# Nanobody substitutions against a putative pterin-4-alpha-carbinolamine dehydratase

The target was a putative pterin-4-alpha-carbinolamine dehydratase from Actinomycetes.

Target sequence: MAELLTDEELTSALTHLPLWRRDGSTIVRSVELASFPQAIQVVNRVAEIAENDDHHPDIDIRWRTLTFVLSTHSAGGLTAKDTALATEIDAVIEAVHPGTTEA

Starting nanobody, numbered sequentially: EVQLVESGGGLVQPGGSLTLSCAASGFTISDIQVAWYRQAPGKKRELVAGVDEDGDIYYMDSVKGRFTISRDNAKNSVYLQMNSLRAEDTAVYYCAAYIHDENNIAKSYWGQGTLVTVSS

Backbone model:
């Protein structure tokens, strides 16, 4: 059974996940991809990771904008599974659509 | 246009000090998460210090007590005061800002970096 992160543990983890924000008992990231097919490509890659980890995000798809919402329902909040999945989702997005780094 | 420009890098002896500056334009720095990262040759980029959206400051363990981050809203700038420098602090230092737009789309913006060399 995954254990809830303490506020200190979550704050520390979020310093390494700056594109994610805490929203109550969840963490959330929204990202705009270059096209709808690119957005679906991200979703498909995330789906494979989530299935292998047996830990799945809520995904909202609005055209080329994706919103990922992570929590561990069985624990009633946020666990290390959530922050680990967030890290993997960031890596997928970077691989498919290299960042919004200013030129 | 959003821009971040780092300055203040240079060559310094172990035990020395440097102040890095990150001047921002195209956005207001006061409510934005801003962080300093560094990348030594052959290593992954790593977080050094930052200030979050609520104004809370954080540091990596190896720099805590030696480095101080500060924000000057009037100059729209963030600073990294680096004291007691060590050879392992040698790296290119980058300033990054993380901006959520009106639709909550998160984007990262990076400067070009400033080199710090600590040489015995």
């Amino acid at each position: 059974m995954a254990e809830l992160l303490t506020d200190e543990e979550l704050t520390s983890a979020l310093t390494h996940l700056p594109l994610w924000r805490r929203d109550g008992s969840t963490i959330v990231r929204s990202v705009e991809l270059a096209s709808f097919p690119q957005a679906i490509q991200v979703v498909n890659r995330v789906a494979e990771i989530a299935e292998n980890d047996d830990h799945h995000p809520d995904i909202d798809i609005r055209w080329r904008t994706l919103t990922f919402v992570l929590s561990t329902h069985s624990a009633g909040g946020l666990t290390a599974k959530d922050t680990a999945l967030a890290t993997e989702i960031d890596a997928v997005i970077e691989a498919v659509h290299p960042g919004t780094t200013e030129a | 246009e959003v821009q971040l420009v780092e300055s203040g890098g240079g060559l310094v002896q172990p035990g020395g000090s440097l102040t890095l500056s990150c001047a921002a334009s195209g956005f207001t720095i006061s409510d934005i998460q801003v962080a300093w990262y560094r990348q030594a040759p052959g290593k992954k980029r790593e977080l050094v210090a930052g200030v979050d959206e609520d104004g809370d400051i954080y540091y990596m363990d190896s720099v805590k007590g030696r480095f101080t981050i500060s924000r000057d809203n009037a100059k729209n700038s963030v600073y990294l005061q680096m004291n007691s420098l060590r050879a392992e602090d040698t790296a290119v230092y980058y300033c990054a800002a993380y901006i959520h737009d009106e639709n909550n789309i998160a984007k990262s913006y990076w400067g070009q970096g400033t080199l710090v060399t600590v040489s015995s």

All structures and binding outcomes were predicted from computer models of the interface, and none was measured.

## Arginine in place of His100, threonine in place of Ser108

With arginine in place of His100 and threonine in place of Ser108, both in its CDR3 loop, the nanobody was predicted to bind far worse. His100 had packed against and hydrogen-bonded to target Arg21, while Ser108 had grazed target Leu19, Thr100 and Thr101. No reliable pose emerged, possibly because the two arginines repelled each other. The starting sequence remained the working design.

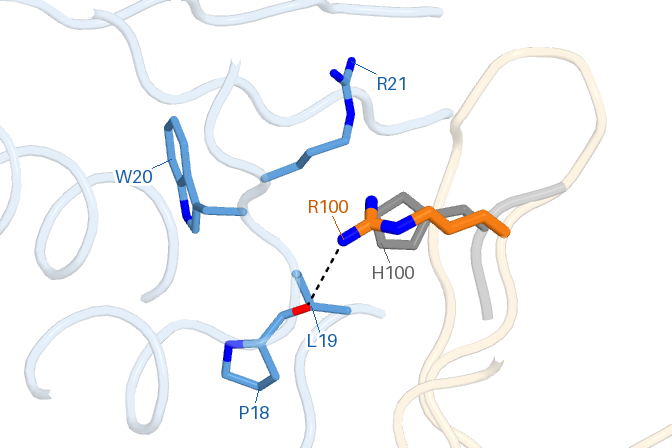
Arginine (orange, new) in place of His100 (gray, old), with target Pro18 to Arg21 in blue. Dashes in these pictures mark polar contacts in a single prediction; the description keeps to bonds found in a majority of the models.

## Arginine in place of Asn103

Arginine in place of Asn103 in CDR3 made predicted binding stronger. The asparagine had no lasting contact, whereas arginine just reached target Glu32 and Thr65. A long, positive side chain near the acidic Glu32 plausibly helped. This variant became the working design.

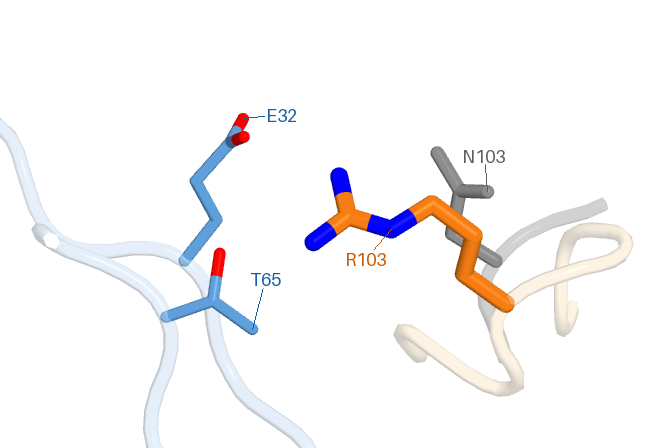
Arginine in place of Asn103, with target Glu32 and Thr65.

## Leucine in place of Ile105

Computed binding went down sharply with leucine in place of Ile105 in CDR3. Leucine still lay against target Ser30, Val31 and Glu32 but lost Thr65. The pose shifted, and binder Asn104 lost its hydrogen bond to target Arg21. Because the side chains are isomers, the loss suggested that branching mattered here.

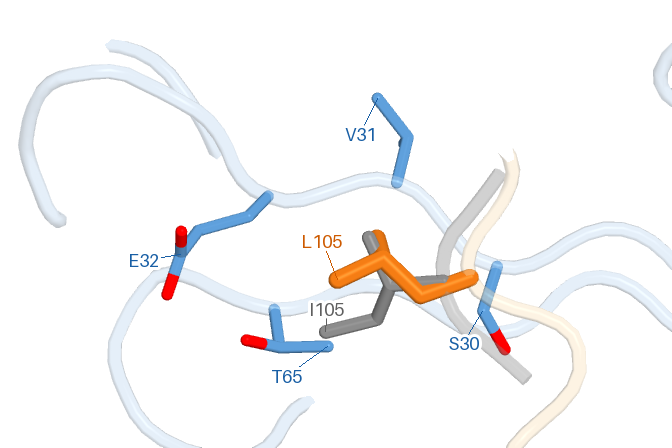
Leucine in place of Ile105, with target Ser30 to Glu32 and Thr65.

## Aspartate in place of Glu53, serine in place of Lys107

A variant with aspartate in place of Glu53 (CDR2) and serine in place of Lys107 (CDR3) was predicted to bind worse. The shorter acid kept the salt bridge to target Arg21, but serine lost lysine's faint contact with target Leu19. Binder Asn104 also lost its hydrogen bond to Arg21. Either substitution could have been responsible.

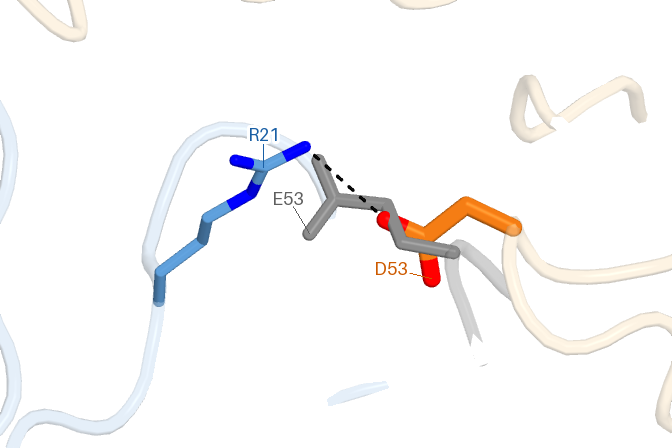
Aspartate in place of Glu53, with target Arg21.

## Glutamate in place of His100

Predicted binding was much weaker with glutamate in place of His100. Histidine had rested against target Arg21, and although an acid might have paired with that arginine, the variant could not be placed reliably. The ring apparently offered something that an opposite charge did not.

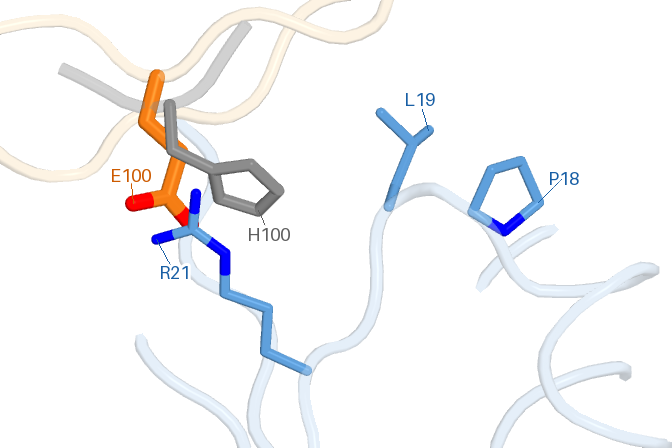
Glutamate in place of His100, overlaid on the earlier pose with target Pro18, Leu19 and Arg21.

## Leucine in place of Tyr98, histidine in place of Tyr109

With leucine in place of Tyr98 and histidine in place of Tyr109, computed binding went far down. In CDR3, Tyr98 had covered target Pro18 and Leu19, and Tyr109 had leaned on target Glu102. The pose became uncertain, perhaps because one or both smaller side chains supplied too little packing surface.

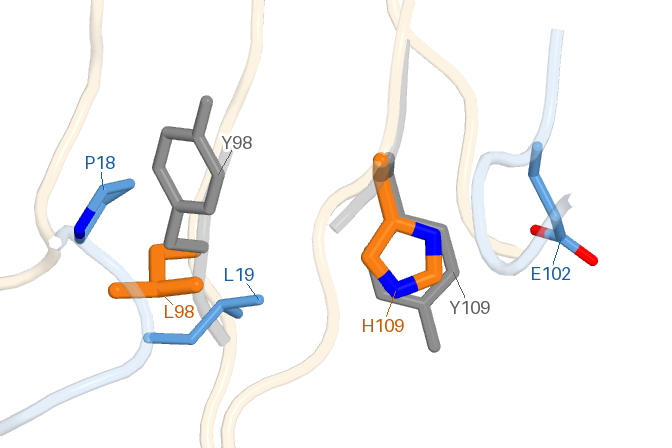
Leucine in place of Tyr98 and histidine in place of Tyr109, overlaid on the earlier pose with target Pro18, Leu19 and Glu102.

## Asparagine in place of His100 and Arg103

Asparagine in place of both His100 and Arg103 gave far weaker predicted binding. No dependable pose remained to compare with histidine's packing on target Arg21 or arginine's light contact with target Glu32 and Thr65. Reversing the earlier gain at position 103 probably contributed, as did removing the ring at 100.

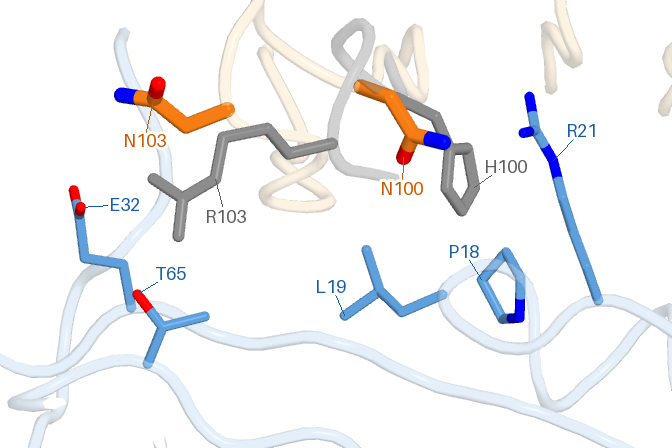
Asparagine in place of His100 and Arg103, overlaid on the earlier pose with target Arg21, Glu32 and Thr65.

## Glycine in place of Gln33, aspartate in place of Asn104

The nanobody was predicted to bind worse with glycine in place of Gln33 (CDR1) and aspartate in place of Asn104 (CDR3). Glycine gave up the packing against target Pro18, while aspartate turned a hydrogen bond with target Arg21 into a salt bridge. The lost packing may have outweighed any benefit from the charge pair.

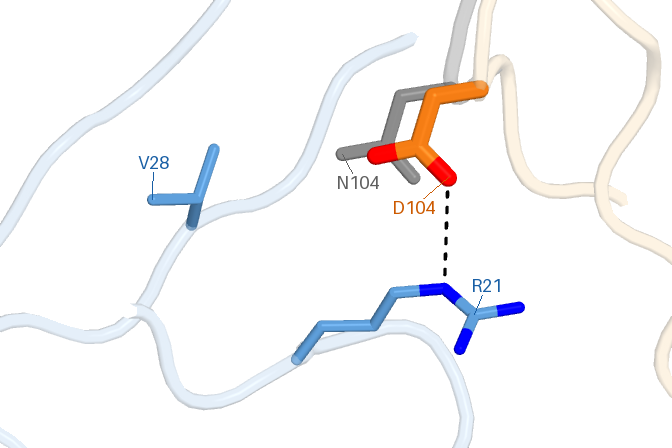
Aspartate in place of Asn104, with target Arg21 and Val28.

## Tyrosine in place of Glu53 and Ala106

Tyrosine in place of both Glu53 and Ala106 sent computed binding steeply down. Glu53 had formed a salt bridge with target Arg21, and Ala106 in CDR3 had sat against target Leu19 with a backbone hydrogen bond to target Ser30. The pose was unresolved, and either lost charge or crowding could have been the cause.

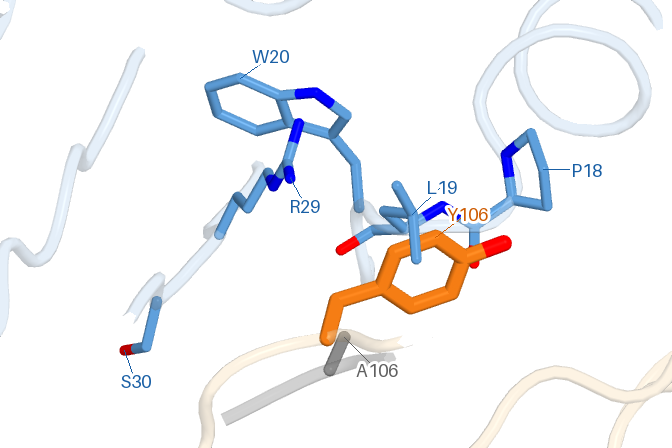
Tyrosine in place of Ala106, overlaid on the earlier pose with target Leu19 and Ser30.

## Glycine in place of Ser108

Glycine in place of Ser108 left predicted binding about the same. Serine's glancing contacts gave way to backbone hydrogen bonds with target Thr101 and Ala103. Elsewhere, gains and losses seemed to balance: binder Tyr58 reached target Ser12 and His16, for example, while binder Ile105 left target Glu32. The working design kept serine.

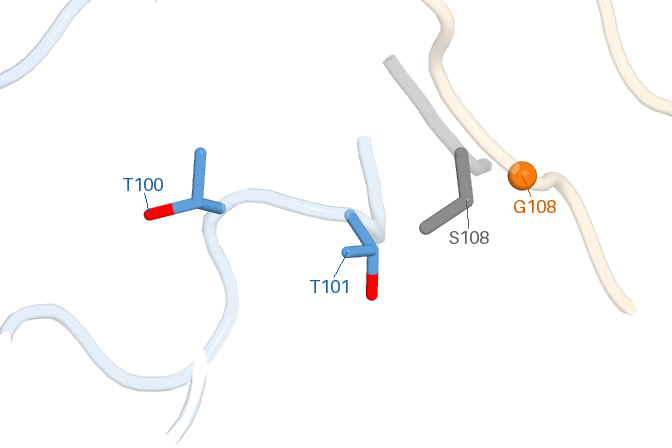
Glycine in place of Ser108, with target Thr100 and Thr101.

## Arginine in place of Tyr58, threonine in place of Ser108

Predicted binding was far weaker with arginine in place of Tyr58 (CDR2) and threonine in place of Ser108. Tyr58 had lain against Thr15 on a target helix, and Ser108 had brushed target Leu19 and the C-terminal tail. As with the previous variant carrying this threonine, no trustworthy pose was found, so tyrosine loss could not be singled out.

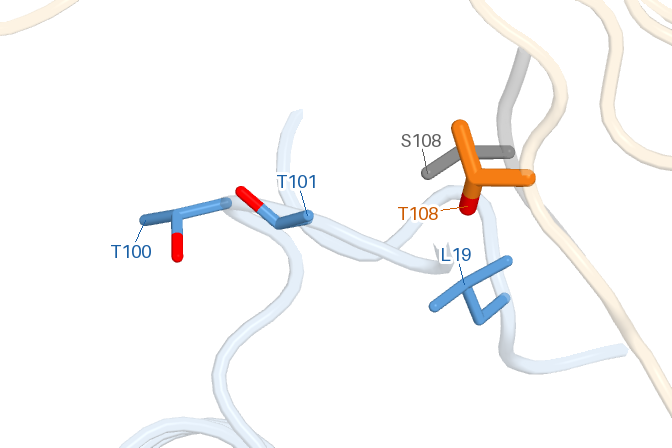
Threonine in place of Ser108, with target Leu19, Thr100 and Thr101.

## Tyrosine in place of His100

Computed binding was essentially unchanged with tyrosine in place of His100. Tyrosine preserved the packing against target Arg21, consistent with a preference for an aromatic ring. It also hydrogen-bonded to the backbone of target Pro18, and binder Lys107 and Ser108 bonded to the target's tail, while binder Ile105 lost target Glu32. The substitution was not retained.

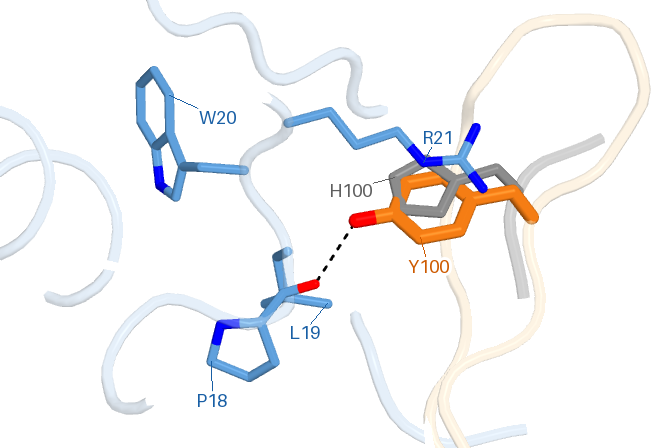
Tyrosine in place of His100, with target Pro18 to Arg21.

## Glycine in place of Ala106 and Ser108

With glycine in place of both Ala106 and Ser108, the variant was predicted to bind much worse. Alanine's packing on target Leu19 and backbone bond to target Ser30 dwindled to marginal contacts, although binder Gly108 bonded to the backbone of target Ala103. Since Gly108 alone had been neutral, the likely cause was a missing methyl group or added flexibility at 106.

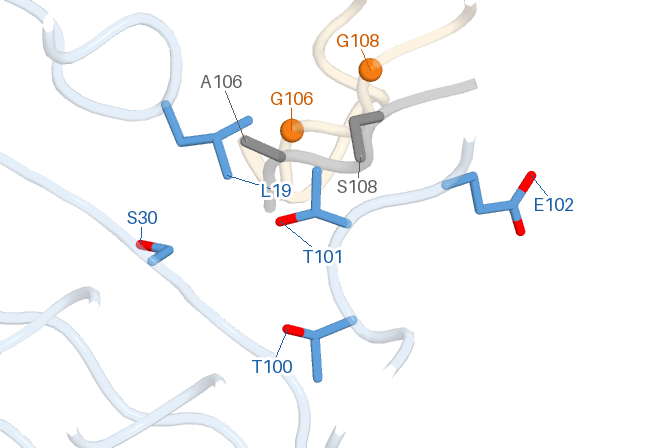
Glycine in place of Ala106 and Ser108, with target Leu19, Ser30 and Thr100 to Glu102.

## Tryptophan in place of Tyr98

Computed binding went up with tryptophan in place of Tyr98. The larger ring kept target Pro18 but lost Leu19, and binder Ile105 lost target Glu32. Binder Tyr58 gained target Ser12 and His16, and binder Arg103 made a backbone hydrogen bond to target Ser30. Similar changes had accompanied the neutral glycine at 108, so a better fit against the proline was the likelier explanation. Tryptophan joined the working design.

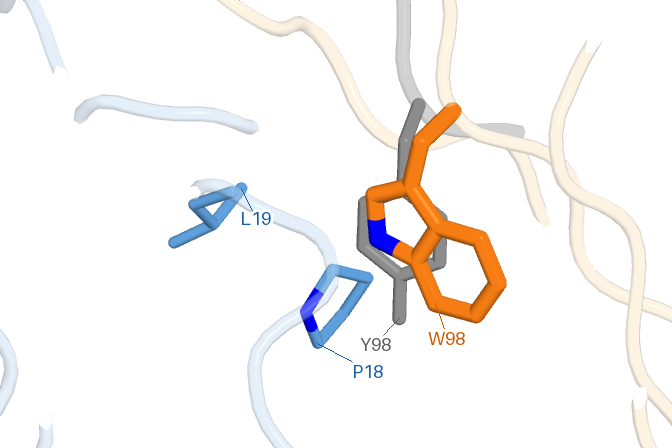
Tryptophan in place of Tyr98, with target Pro18 and Leu19.

## Threonine in place of Ala106, aspartate in place of Ser108

Threonine in place of Ala106, together with aspartate in place of Ser108, made predicted binding far weaker. Alanine had contacted target Leu19, and serine had bonded to the backbone of target Thr101. The nanobody adopted a different pose, with threonine at target Asp58 and His73 and aspartate lacking a steady partner. The original site perhaps could not accommodate the added bulk or charge.

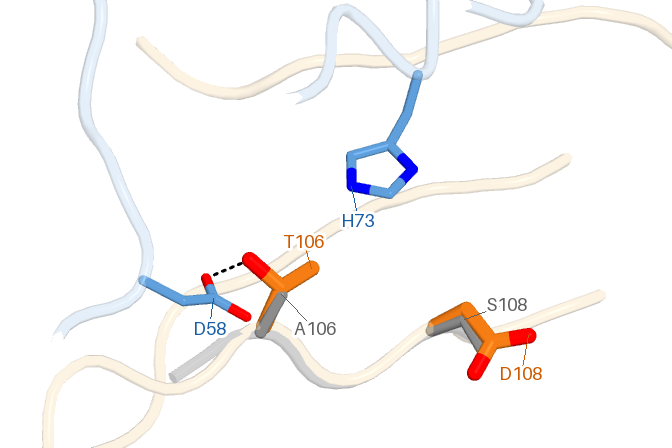
Threonine in place of Ala106 and aspartate in place of Ser108, with target Asp58 and His73 and the old binder overlaid on the new pose.

## Lysine in place of Gln33, phenylalanine in place of His100

A variant with lysine in place of Gln33 and phenylalanine in place of His100 was predicted to bind better. Lysine kept the packing on target Pro18 and added hydrogen bonds to the backbone of target Pro18 and Trp20. Phenylalanine extended histidine's contact with target Arg21 to the nonpolar Leu19. Either could have driven the gain, and both entered the working design.

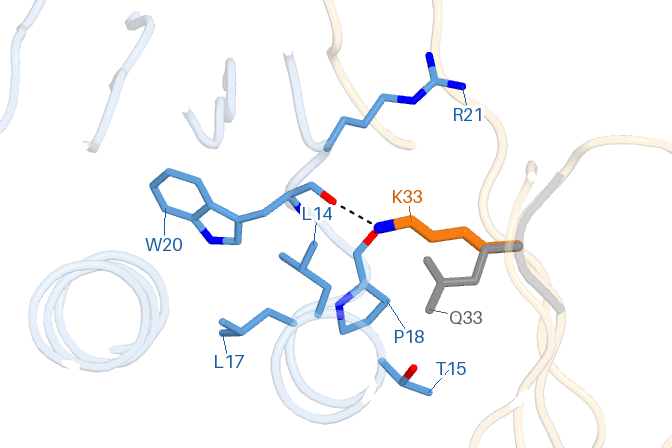
Lysine in place of Gln33, with target Pro18, Trp20 and their neighbors.

## Glycine in place of Ser108 in the updated design

In this background, glycine in place of Ser108 again left computed binding level. Serine's backbone and side-chain hydrogen bonds to target Thr101 were exchanged for a backbone bond to target Ala103, suggesting an adaptable tail. Serine was kept.

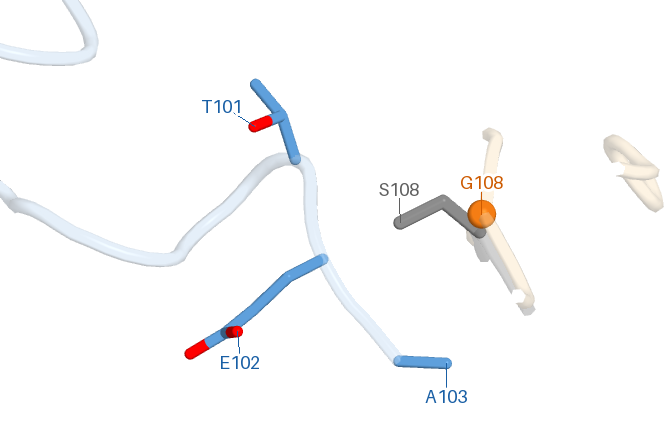
Glycine in place of Ser108, with target Thr101 to Ala103.

## Valine in place of Tyr109

Predicted binding held steady with valine in place of Tyr109. The ring's packing on target Ala103 disappeared, as did a hydrogen bond from binder Ser108 to target Thr101, implying that these tail contacts contributed little. The working design retained tyrosine.

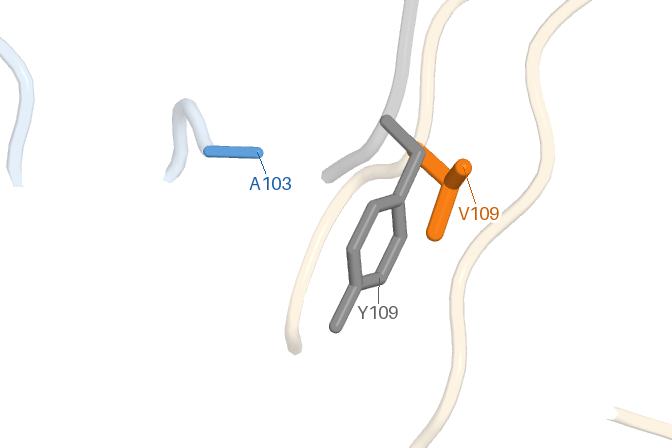
Valine in place of Tyr109, with target Ala103.

## Histidine in place of Phe100, proline in place of Ile105

With histidine in place of Phe100 and proline in place of Ile105, the nanobody was predicted to bind far worse. Phenylalanine had covered target Leu19 and Arg21, and isoleucine target Ser30 and Val31, but the variant had no convincing pose. Histidine had been tolerated earlier, which pointed to proline, whose rigid backbone may have distorted CDR3 beside the target strand.

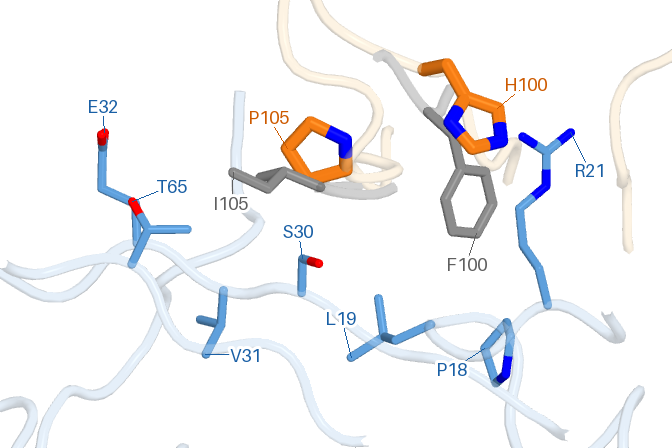
Histidine in place of Phe100 and proline in place of Ile105, overlaid on the earlier pose with target Leu19, Arg21, Ser30 and Val31.

## The retained substitutions and what the predictions favored

The best design carried lysine in place of Gln33, tryptophan in place of Tyr98, phenylalanine in place of His100 and arginine in place of Asn103. Its predicted binding was far stronger than the starting nanobody's.

Final sequence: EVQLVESGGGLVQPGGSLTLSCAASGFTISDIKVAWYRQAPGKKRELVAGVDEDGDIYYMDSVKGRFTISRDNAKNSVYLQMNSLRAEDTAVYYCAAWIFDERNIAKSYWGQGTLVTVSS

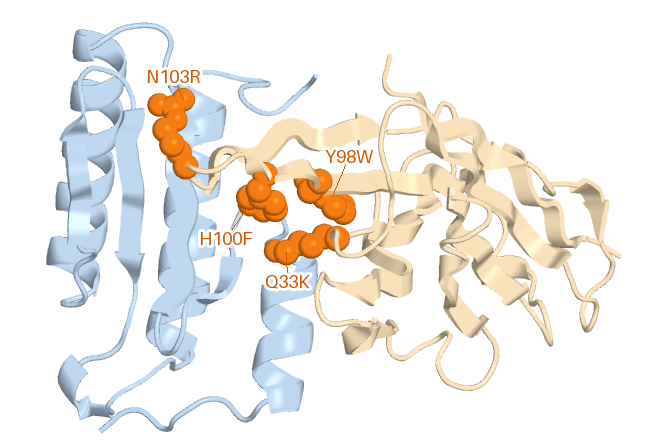
The final complex, with the target pale blue, the binder pale orange and the substituted side chains as orange spheres.

The predictions favored aromatic rings against the target segment from Pro18 to Arg21: a large one at binder position 98, and histidine, tyrosine or phenylalanine at 100. Around them, the best model had binder Lys33 bonding to that segment's backbone, binder Glu53 and Arg103 forming salt bridges with target Arg21 and Glu32 respectively, and binder Leu47 and Tyr58 resting on the target helix. Isoleucine was preferred at binder position 105, against target Ser30 and Val31, and a small alanine at 106, against target Leu19.

Near the target's tail, the binder tolerated glycine at 108 and valine at 109, and extra hydrogen bonds there did not ensure a gain. The predictions most clearly disfavored glutamate at 100 and leucine at 105. On the less certain evidence of paired substitutions, they also argued against other nonaromatic residues at 100, proline at 105, replacing Ala106, threonine or aspartate at 108, and removing the acid at 53 or the rings at 58 and 98.